Researcher: A histidine at the start of a helix marks this site on the target, a YaaA family protein, possibly just one domain of it. The binder is an 89-residue minibinder.

Target sequence: MKTIILIPPSEGKADGGNDTPLQSVSGITADLIEAIKGADPKKLYGLKEKALEKAVAVNEAVLSSQTMPAIERYTGVVYDAIDYPSLKNKSDFDEKVRIVSGLFGLVRPTDLIPNYRLKIDKLKAAKLWMDTNSEQLKNIFVIDLLPQAHKKAVRYDNGIEVEFVLKKAGKKMPAGHQGKHIKGRFVRWLIENNVTDPTDFPRFEEEGYKWTGEVFLKEV

Starting binder: MLSVEEVKELVKKYVENGDDDNSKEYYAIFDSLAKFSDEELADIISFFKELKAYEYFVDLFIVLKSKGYLSPKIKKKFDEVLEEKFLNK

Structure prediction before any mutation:
């Protein structure tokens, strides 16, 4: 059974690109671009003045701006911790990893995408993508590293949800950015060690997280 | 290395934008912590609480604890906020 590792995008994205603009799109992506044009920007983005203006401009140029591979487009702590440039098994990473985008659906690391801004819980994007994304996950074992909002955009018959839980005095705390960092370290470890079977997850012990059989737990 | 005001400005920017942190700037925030006095750290902790930047608050706690920089005064400050936010709703 083929294995797919599902990861979220990042809100932070690199500017620019060296590859051909999309120019046109069809299907759900096209519908979402039209929905963005019709939405109230303040409600859609929930951003302040300067950041709001950037989000509007980025999406207005989504078809005409240059593209780059998705793995280079997404920035932030998860993606830094993956450290794709130093990864030994890039071809295996490219084959197994899918990024769940609100605008583009299941995105391969090598797919050429522009800069864009659309959270998956906006414009019913998760609901729109659910059936299309789920079709690509048939007869697949899924290692699911998605946040709750993105889990709503996929359905699969075989897989495991992997969560990194931080506790203090028996109570769950926000995992912070180190919780995103450990997620990226785990993806890297899965690829570099060719791990697809959850029975091997206990061998991953970084930053004080240990597999309990249900979650990776760190107590502080 | 970042000043106290630069740390505050970066965290405020990321909270307001709702973005994942740029990894370079994220690490610069925490690389600077060893230079800060207890007074400066208490100021940062209070700012993160006011901003409701609880992910950064938790990151700061973990980093200071792991590096042995968690003085009794600063630990008390963290415990007060953790009790208020997470233990007593």
């Amino acid at each position: 059974m083929k294995t797919i590792i599902l990861i979220p995008p990042s809100e932070g994205k690199a500017d620019g690109g060296n590859d051909t603009p999309l120019q046109s799109v069809s299907g759900i992506t096209a519908d979402l671009i039209e929905a963005i044009k019709g939405a109230d920007p303040k409600k859609l983005y929930g951003l302040k003045e300067k950041a709001l203006e950037k989000a509007v401009a980025v999406n207005e140029a989504v078809l005409s701006s240059q593209t780059m591979p998705a793995i280079e487009r997404y920035t932030g702590v998860v993606y830094d911790a993956i450290d794709y440039p130093s990864l030994k098994n890039k071809s295996d990473f490219d084959e197994k990893v899918r990024i769940v985008s609100g605008l583009f659906g299941l995105v391969r690391p090598t797919d050429l995408i522009p800069n864009y801004r659309l959270k998956i819980d906006k414009l019913k994007a998760a609901k729109l993508w659910m059936d299309t994304n789920s079709e690509q996950l048939k007869n697949i074992f899924v290692i699911d590293l998605l946040p709750q909002a993105h889990k709503k955009a996929v359905r699969y018959d075989n897989g495991i949800e992997v969560e990194f839980v931080l506790k203090k005095a028996g109570k769950k705390m926000p995992a912070g950015h180190q919780g995103k960092h450990i997620k990226g370290r785990f993806v890297r470890w899965l690829i570099e060690n060719n791990v697809t079977d959850p029975t091997d997850f206990p061998r991953f012990e970084e930053e004080g997280y240990k597999w309990t059989g249900e979650v990776f737990l760190k107590e502080v | 290395m970042l000043s106290v005001e630069e740390v505050k400005e970066l965290v405020k920017k990321y909270v307001e934008n709702g973005d994942d942190d740029n990894s370079k700037e994220y690490y610069a925030i925490f690389d600077s912590l060893a230079k800060f006095s207890d007074e400066e750290l208490a100021d940062i902790i209070s700012f993160f609480k006011e901003l409701k930047a609880y992910e950064y608050f938790v990151d700061l706690f973990i980093v200071l604890k792991s590096k042995g920089y968690l003085s009794p005064k600063i630990k008390k400050k963290f415990d007060e906020v953790l009790e208020e936010k997470f233990l007593n709703k």

Modeller: That histidine is the target's His177, which the binder's Tyr26, Tyr56 and Asp59 touch at the start. The structures are computed, and every change in binding reflects how a model rates the predicted interface, not a measurement.

Researcher: How does the candidate N17I/D59A/I62Q fare?

Modeller: It comes out far behind the starting design in the prediction, with no reliable placement on the target. Before, the binder's loop residue Asn17 makes a backbone hydrogen bond to the target's Arg117. In binder helix 4, Asp59 hydrogen-bonds to His177 and the backbone of His177 and Gln178, while Ile62 rests against Leu166 and Gln178. Alanine cannot replace those side-chain bonds, a plausible cost, but the edits cannot be judged separately.

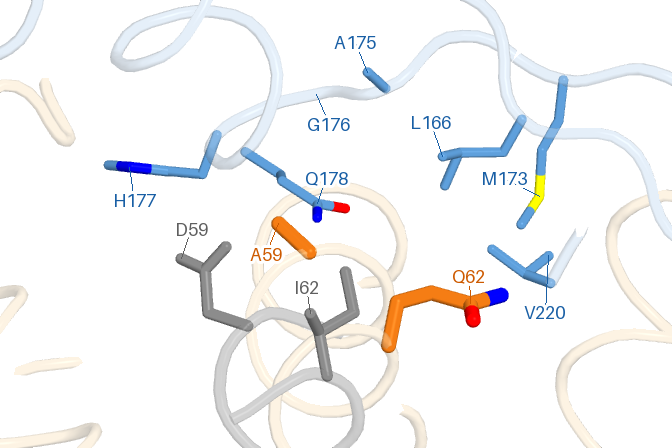
D59A and I62Q near the target's Leu166, His177 and Gln178, with old side chains gray, new ones orange and target residues blue. Throughout, dashed lines are the polar contacts of just the one model drawn; the description keeps to bonds found in a majority of the models.

Researcher: What about L82F, in helix 5?

Modeller: This one comes out ahead in the prediction and becomes the current lead. Leu82 touches the target's Lys168, whereas Phe82 reaches Met173 as well. The broader ring probably suits the methionine and the hydrocarbon stretch of the lysine. Elsewhere, the binder's Asn17, Asp21 and Ser23 gain contacts with the target's Leu47, Gly76 and Val77 respectively, though Asp59 loses a hydrogen bond to His177.

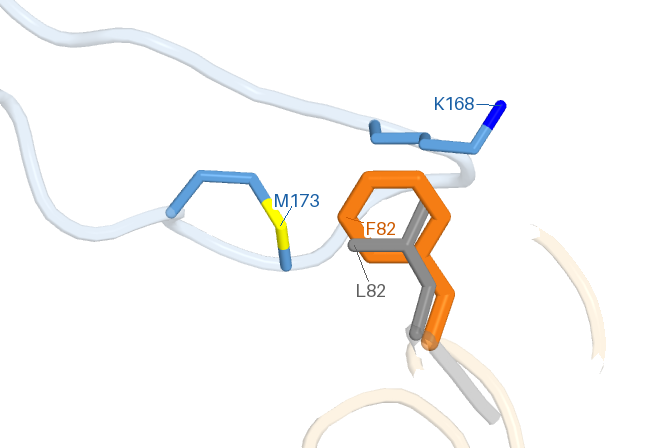
L82F beside the target's Lys168 and Met173.

Researcher: And I62V on its own, in helix 4?

Modeller: The prediction puts it behind the current lead. Ile62 sits against the target's Leu166 and Gln178, but the shorter valine only grazes Leu166, Lys218 and Val220. The binder's Val58 and Phe86 also lose Pro174. Looser packing may outweigh the new hydrogen bonds from Tyr27 to the target's His181 and from Glu55 to His177.

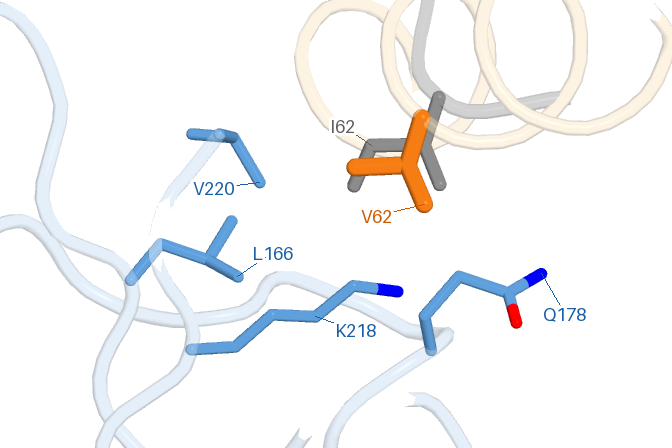
I62V with the target's Leu166, Gln178, Lys218 and Val220.

Researcher: What does K65R do, further along that helix?

Modeller: It falls far behind in the prediction. The binder's Lys65 hydrogen-bonds to the backbone of the target's Val220, and with arginine the model cannot settle on a binding arrangement. Both side chains are positive, so charge alone appears insufficient. Lysine's compact tip may matter.

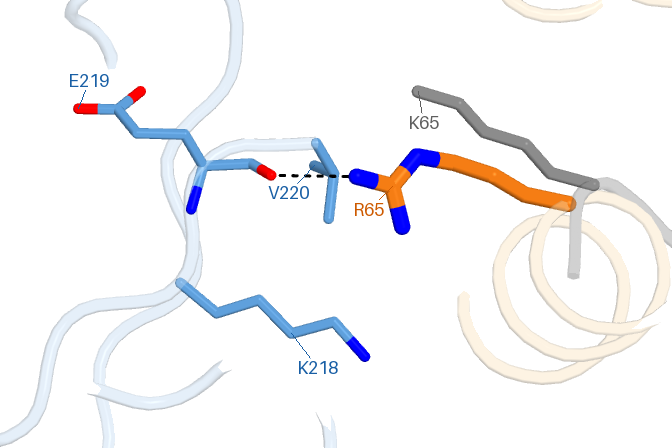
K65R near the target's Lys218, Glu219 and Val220.

Researcher: How does F82Y compare?

Modeller: Tyrosine comes out behind in the prediction, so Phe82 stays. It keeps the contacts with the target's Lys168 and Met173 and adds a hydrogen bond to the Lys168 backbone, but the binder's neighbouring Phe86 loses Met173. Accommodating the hydroxyl may disturb the nonpolar packing by more than the bond repays.

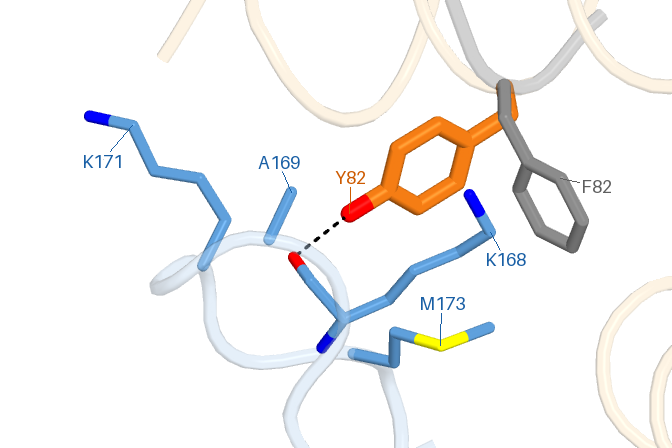
F82Y among the target's Lys168, Ala169, Lys171 and Met173.

Researcher: What happens with S23K, in helix 2?

Modeller: In the prediction, it ends up behind the current lead. Ser23 touches the target's Val77 and Asp80. Lysine forms a salt bridge with Asp80 but gives up Val77. Elsewhere the binder's Asn17 loses Leu47, and the target's Lys168 gains both a salt bridge with binder Asp79 and a like-charged neighbour in binder Lys75. Exposed salt bridges compete with water, so they may not make up for the lost packing.

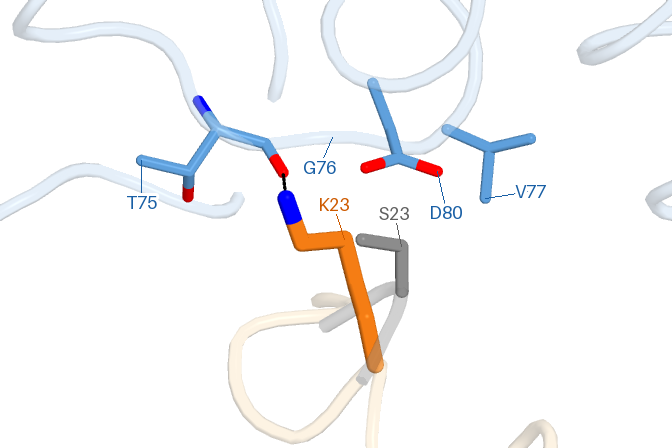
S23K beside the target's Thr75, Gly76, Val77 and Asp80.

Researcher: And F82Q?

Modeller: That candidate lands far behind in the prediction. The phenyl ring lying against the target's Lys168 and Met173 gives way to a flexible, polar amide, and no dependable complex emerges. Taken with leucine and tyrosine, this suggests that position 82 prefers a large, wholly nonpolar side chain.

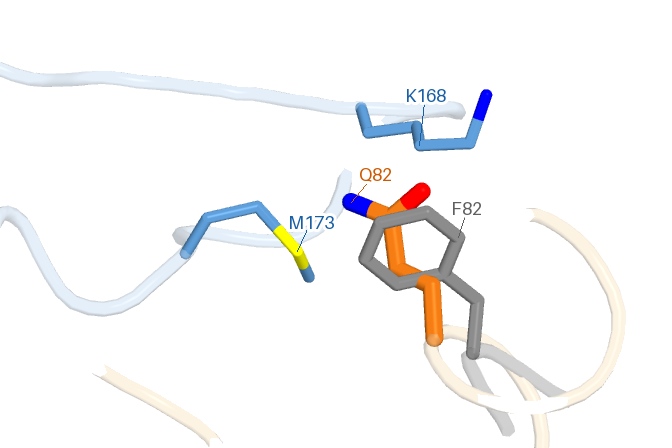
F82Q, laid onto the earlier design's pose, with the target's Lys168 and Met173.

Researcher: What about F86L, a turn further along helix 5?

Modeller: The prediction leaves it far behind. Phe86 covers the target's Met173 and Pro174, while the leucine variant has no trustworthy docking. Leucine is still hydrophobic, so the ring's reach and flat face are probably what count. Aromatic rings often stack well on proline.

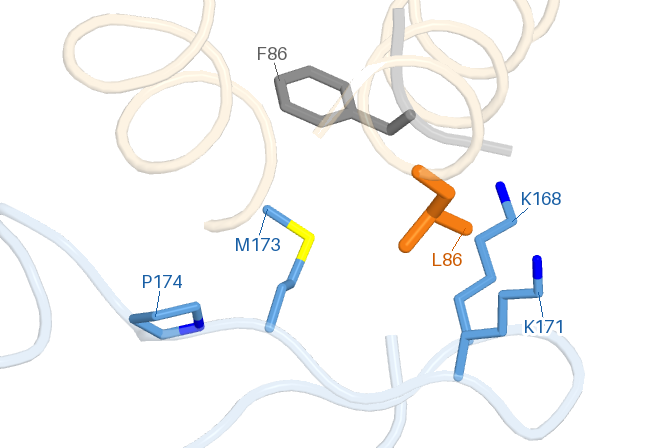
F86L near the target's Lys168, Lys171, Met173 and Pro174.

Researcher: How does L87I do next door?

Modeller: It comes out about level in the prediction, and the current lead keeps Leu87. Leucine touches the target's Ala169 and Lys171. Isoleucine retains only Ala169, while the binder's Asp59 regains its hydrogen bond to His177. This position seems to tolerate a change in branching.

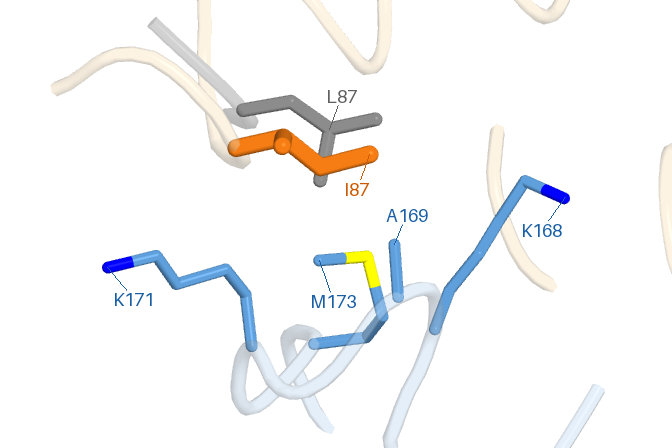
L87I beside the target's Ala169 and Lys171.

Researcher: What comes of S23P/Y26L/I62V?

Modeller: Together they come out ahead in the prediction, and all three are carried into the current lead. Pro23 keeps serine's contacts with the target's Val77 and Asp80 and adds Thr75 and Gly76. Its compact ring may fit that surface while steadying the start of binder helix 2. Leu26 touches His177, as tyrosine does, and Val62 now holds isoleucine's contacts with Leu166 and Gln178. The binder's Phe30 gains Gln178, although Val58 loses Pro174 and Phe86 loses both Met173 and Pro174.

No single edit can take the credit. Since I62V alone falls behind, it may either fit better in this setting or be a cost the others cover.

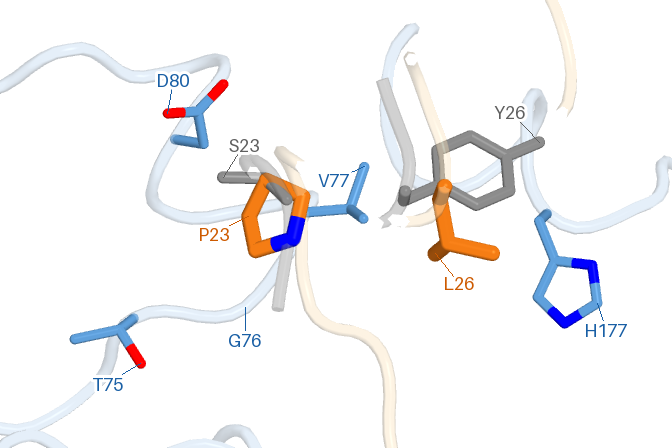
S23P and Y26L with the target's Thr75, Gly76, Val77, Asp80 and His177.

Researcher: And E16D, in helix 1?

Modeller: It slips behind the current lead in the prediction. Glu16 only brushes the target's Gly46 and Lys48, and aspartate is similarly marginal near Leu47, Lys48 and Ala51, so the local contacts explain little. The binder's Pro23 does lose Gly76 and Val77, which suggests that shortening the side chain shifts the nearby loop and helix.

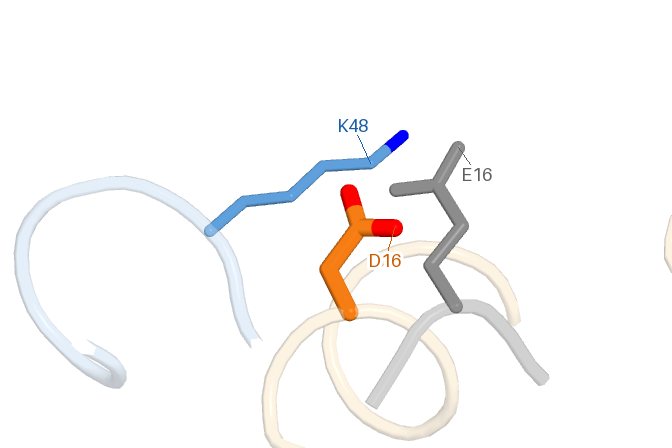
E16D near the target's Lys48.

Researcher: What does L26D bring, in helix 2?

Modeller: It comes out far ahead in the prediction and takes over as the current lead. Leucine simply rests against the target's His177, whereas aspartate keeps that contact and adds a hydrogen bond. A short carboxylate is a natural partner for a histidine ring's NH. The binder's Tyr27 also gains His177, Val58 recovers Pro174 and Phe86 recovers Met173, while Asp19 moves away from the like-charged target residue Glu11. The new bond may help seat the whole interface.

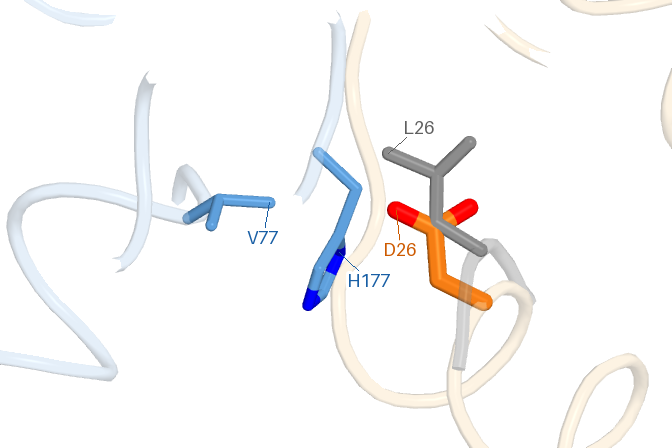
L26D with the target's Val77 and His177.

Researcher: How about Y14W/D26E/Y27W?

Modeller: The combination drops far behind in the prediction. In binder helix 1, Tyr14 hardly reaches the target's Lys180, while Trp14 meets His177. In helix 2, Glu26 still touches His177 but lacks aspartate's hydrogen bond. Trp27 lies against the target's Asp80, losing tyrosine's hydrogen bond to it and the contact with His177. The binder's Phe30 loses His177 too. Those lost bonds are plausible causes, despite new backbone bonds from the binder's loop, but no edit is isolated.

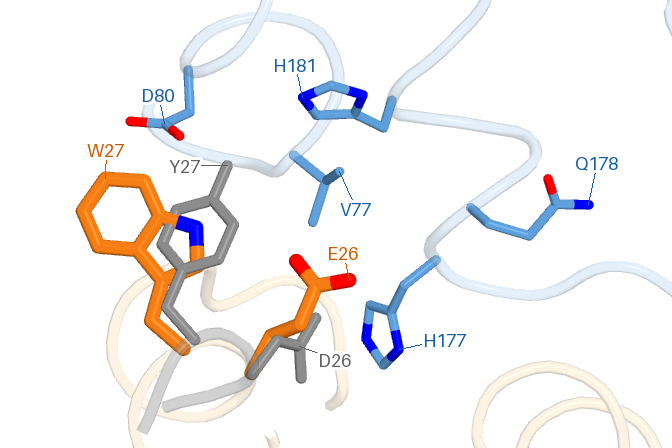
D26E and Y27W near the target's Val77, Asp80, His177, Gln178 and His181.

Researcher: And K65Q, back in helix 4?

Modeller: Glutamine comes out far behind in the prediction. In the current lead, Lys65 only skims the target's Val220, and Gln65 does the same. Elsewhere the binder's Leu87 loses Ala169, and its Lys75 approaches the like-charged Lys168. These contacts don't account for so large a drop, but neither arginine nor glutamine stands in for this lysine.

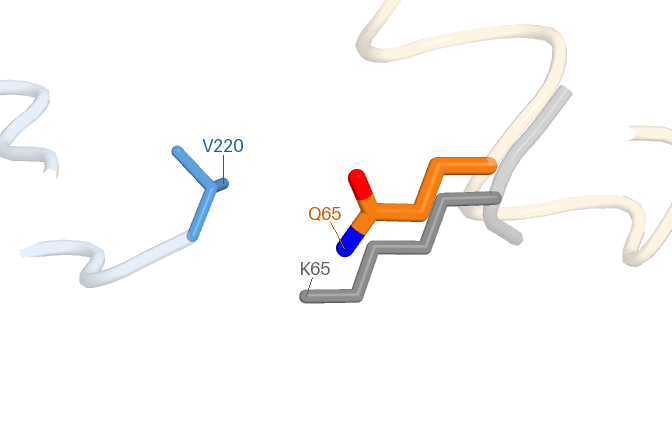
K65Q beside the target's Val220.

Researcher: What about D21G, in the loop before helix 2?

Modeller: The prediction places it far behind. Asp21 nestles against the target's Gly76 and Val77, hydrogen-bonds to the Val77 backbone and forms a salt bridge with Lys180. Glycine keeps only a faint contact with Gly76 and may also loosen the loop. A new salt bridge from the binder's Asp19 to the target's Arg117 apparently cannot compensate.

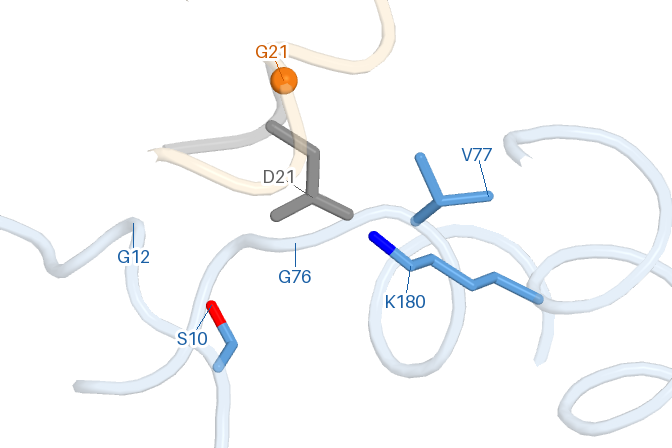
D21G with the target's Gly76, Val77 and Lys180.

Researcher: How does E16Q/E55R/F86H turn out?

Modeller: This candidate is also far behind in the prediction. Glu16's slight contact with the target's Gly46 and Leu47 fades with glutamine. In binder helix 4, Glu55 lies against the target's Ala175 and Gly176, but arginine scarcely meets Pro174 and Ala175. His86 abandons phenylalanine's hold on Met173 and Pro174 and just grazes Lys171, while the binder's Leu87 loses Ala169 and Lys171. Weakened packing along this target loop fits the F86L result, though any of the edits could contribute.

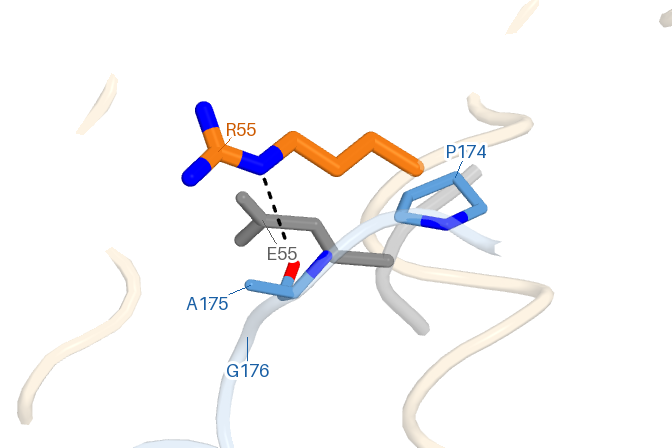
E55R near the target's Pro174, Ala175 and Gly176.

Researcher: And V58I, in helix 4?

Modeller: It comes out far behind the current lead in the prediction. Val58 fits against the target's Met173 and Pro174, whereas isoleucine touches Gly176 instead. The binder's Phe86 loses Met173, and its Tyr27 and Phe30 lose His177. Some new contacts appear, but the extra carbon seems to push a close fit out of register.

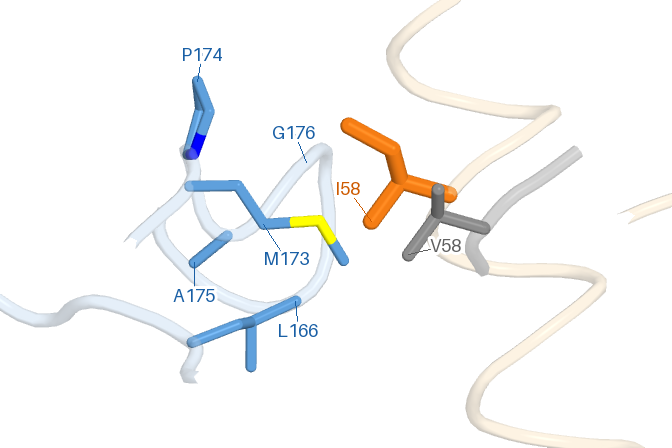
V58I with the target's Met173, Pro174, Ala175 and Gly176.

Researcher: Which design is best overall?

Modeller: The one carrying S23P/Y26D/I62V/L82F, with position 26 changed by way of leucine. It comes out far ahead of the start in the prediction, with a confidently modelled interface, though whether it really binds is unknown.

Final binder: MLSVEEVKELVKKYVENGDDDNPKEDYAIFDSLAKFSDEELADIISFFKELKAYEYFVDLFVVLKSKGYLSPKIKKKFDEVFEEKFLNK

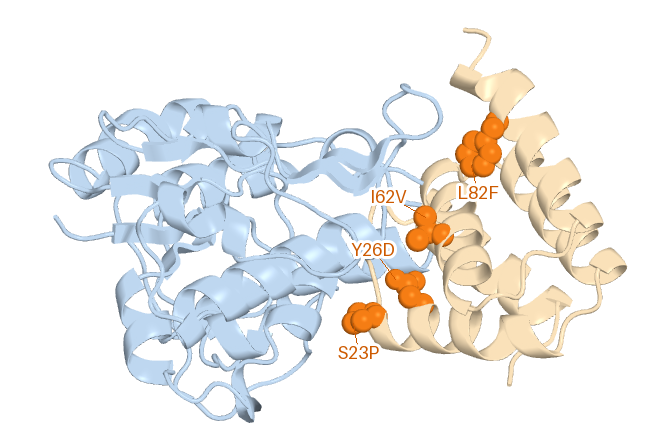
The whole final complex, with the target pale blue, the binder pale orange and the side chains that differ from the start as orange spheres.

Researcher: So what does this target want from a binder?

Modeller: The predictions favor short acidic side chains at the polar part of the site: binder Asp26 bonding to the target's His177, and binder Asp21 engaging the Val77 backbone and Lys180. They also support keeping Asp59 against the His177 and Gln178 backbone, Tyr27 bonded to Asp80, Glu55 by Gly176 and Pro23 against Gly76 and Val77, although those choices are assessed only in combinations.

Along the target's loop from Lys168 to Pro174, they favor closely fitted nonpolar groups: phenylalanine at binder positions 82 and 86, valine at 58, and leucine or isoleucine at 87. Lys65 and Glu16 are worth retaining despite their faint contacts. The predictions argue against adding polarity at 82, shrinking 86, enlarging 58, stripping the side chain from 21, or accepting a new hydrogen bond or salt bridge at the expense of existing packing.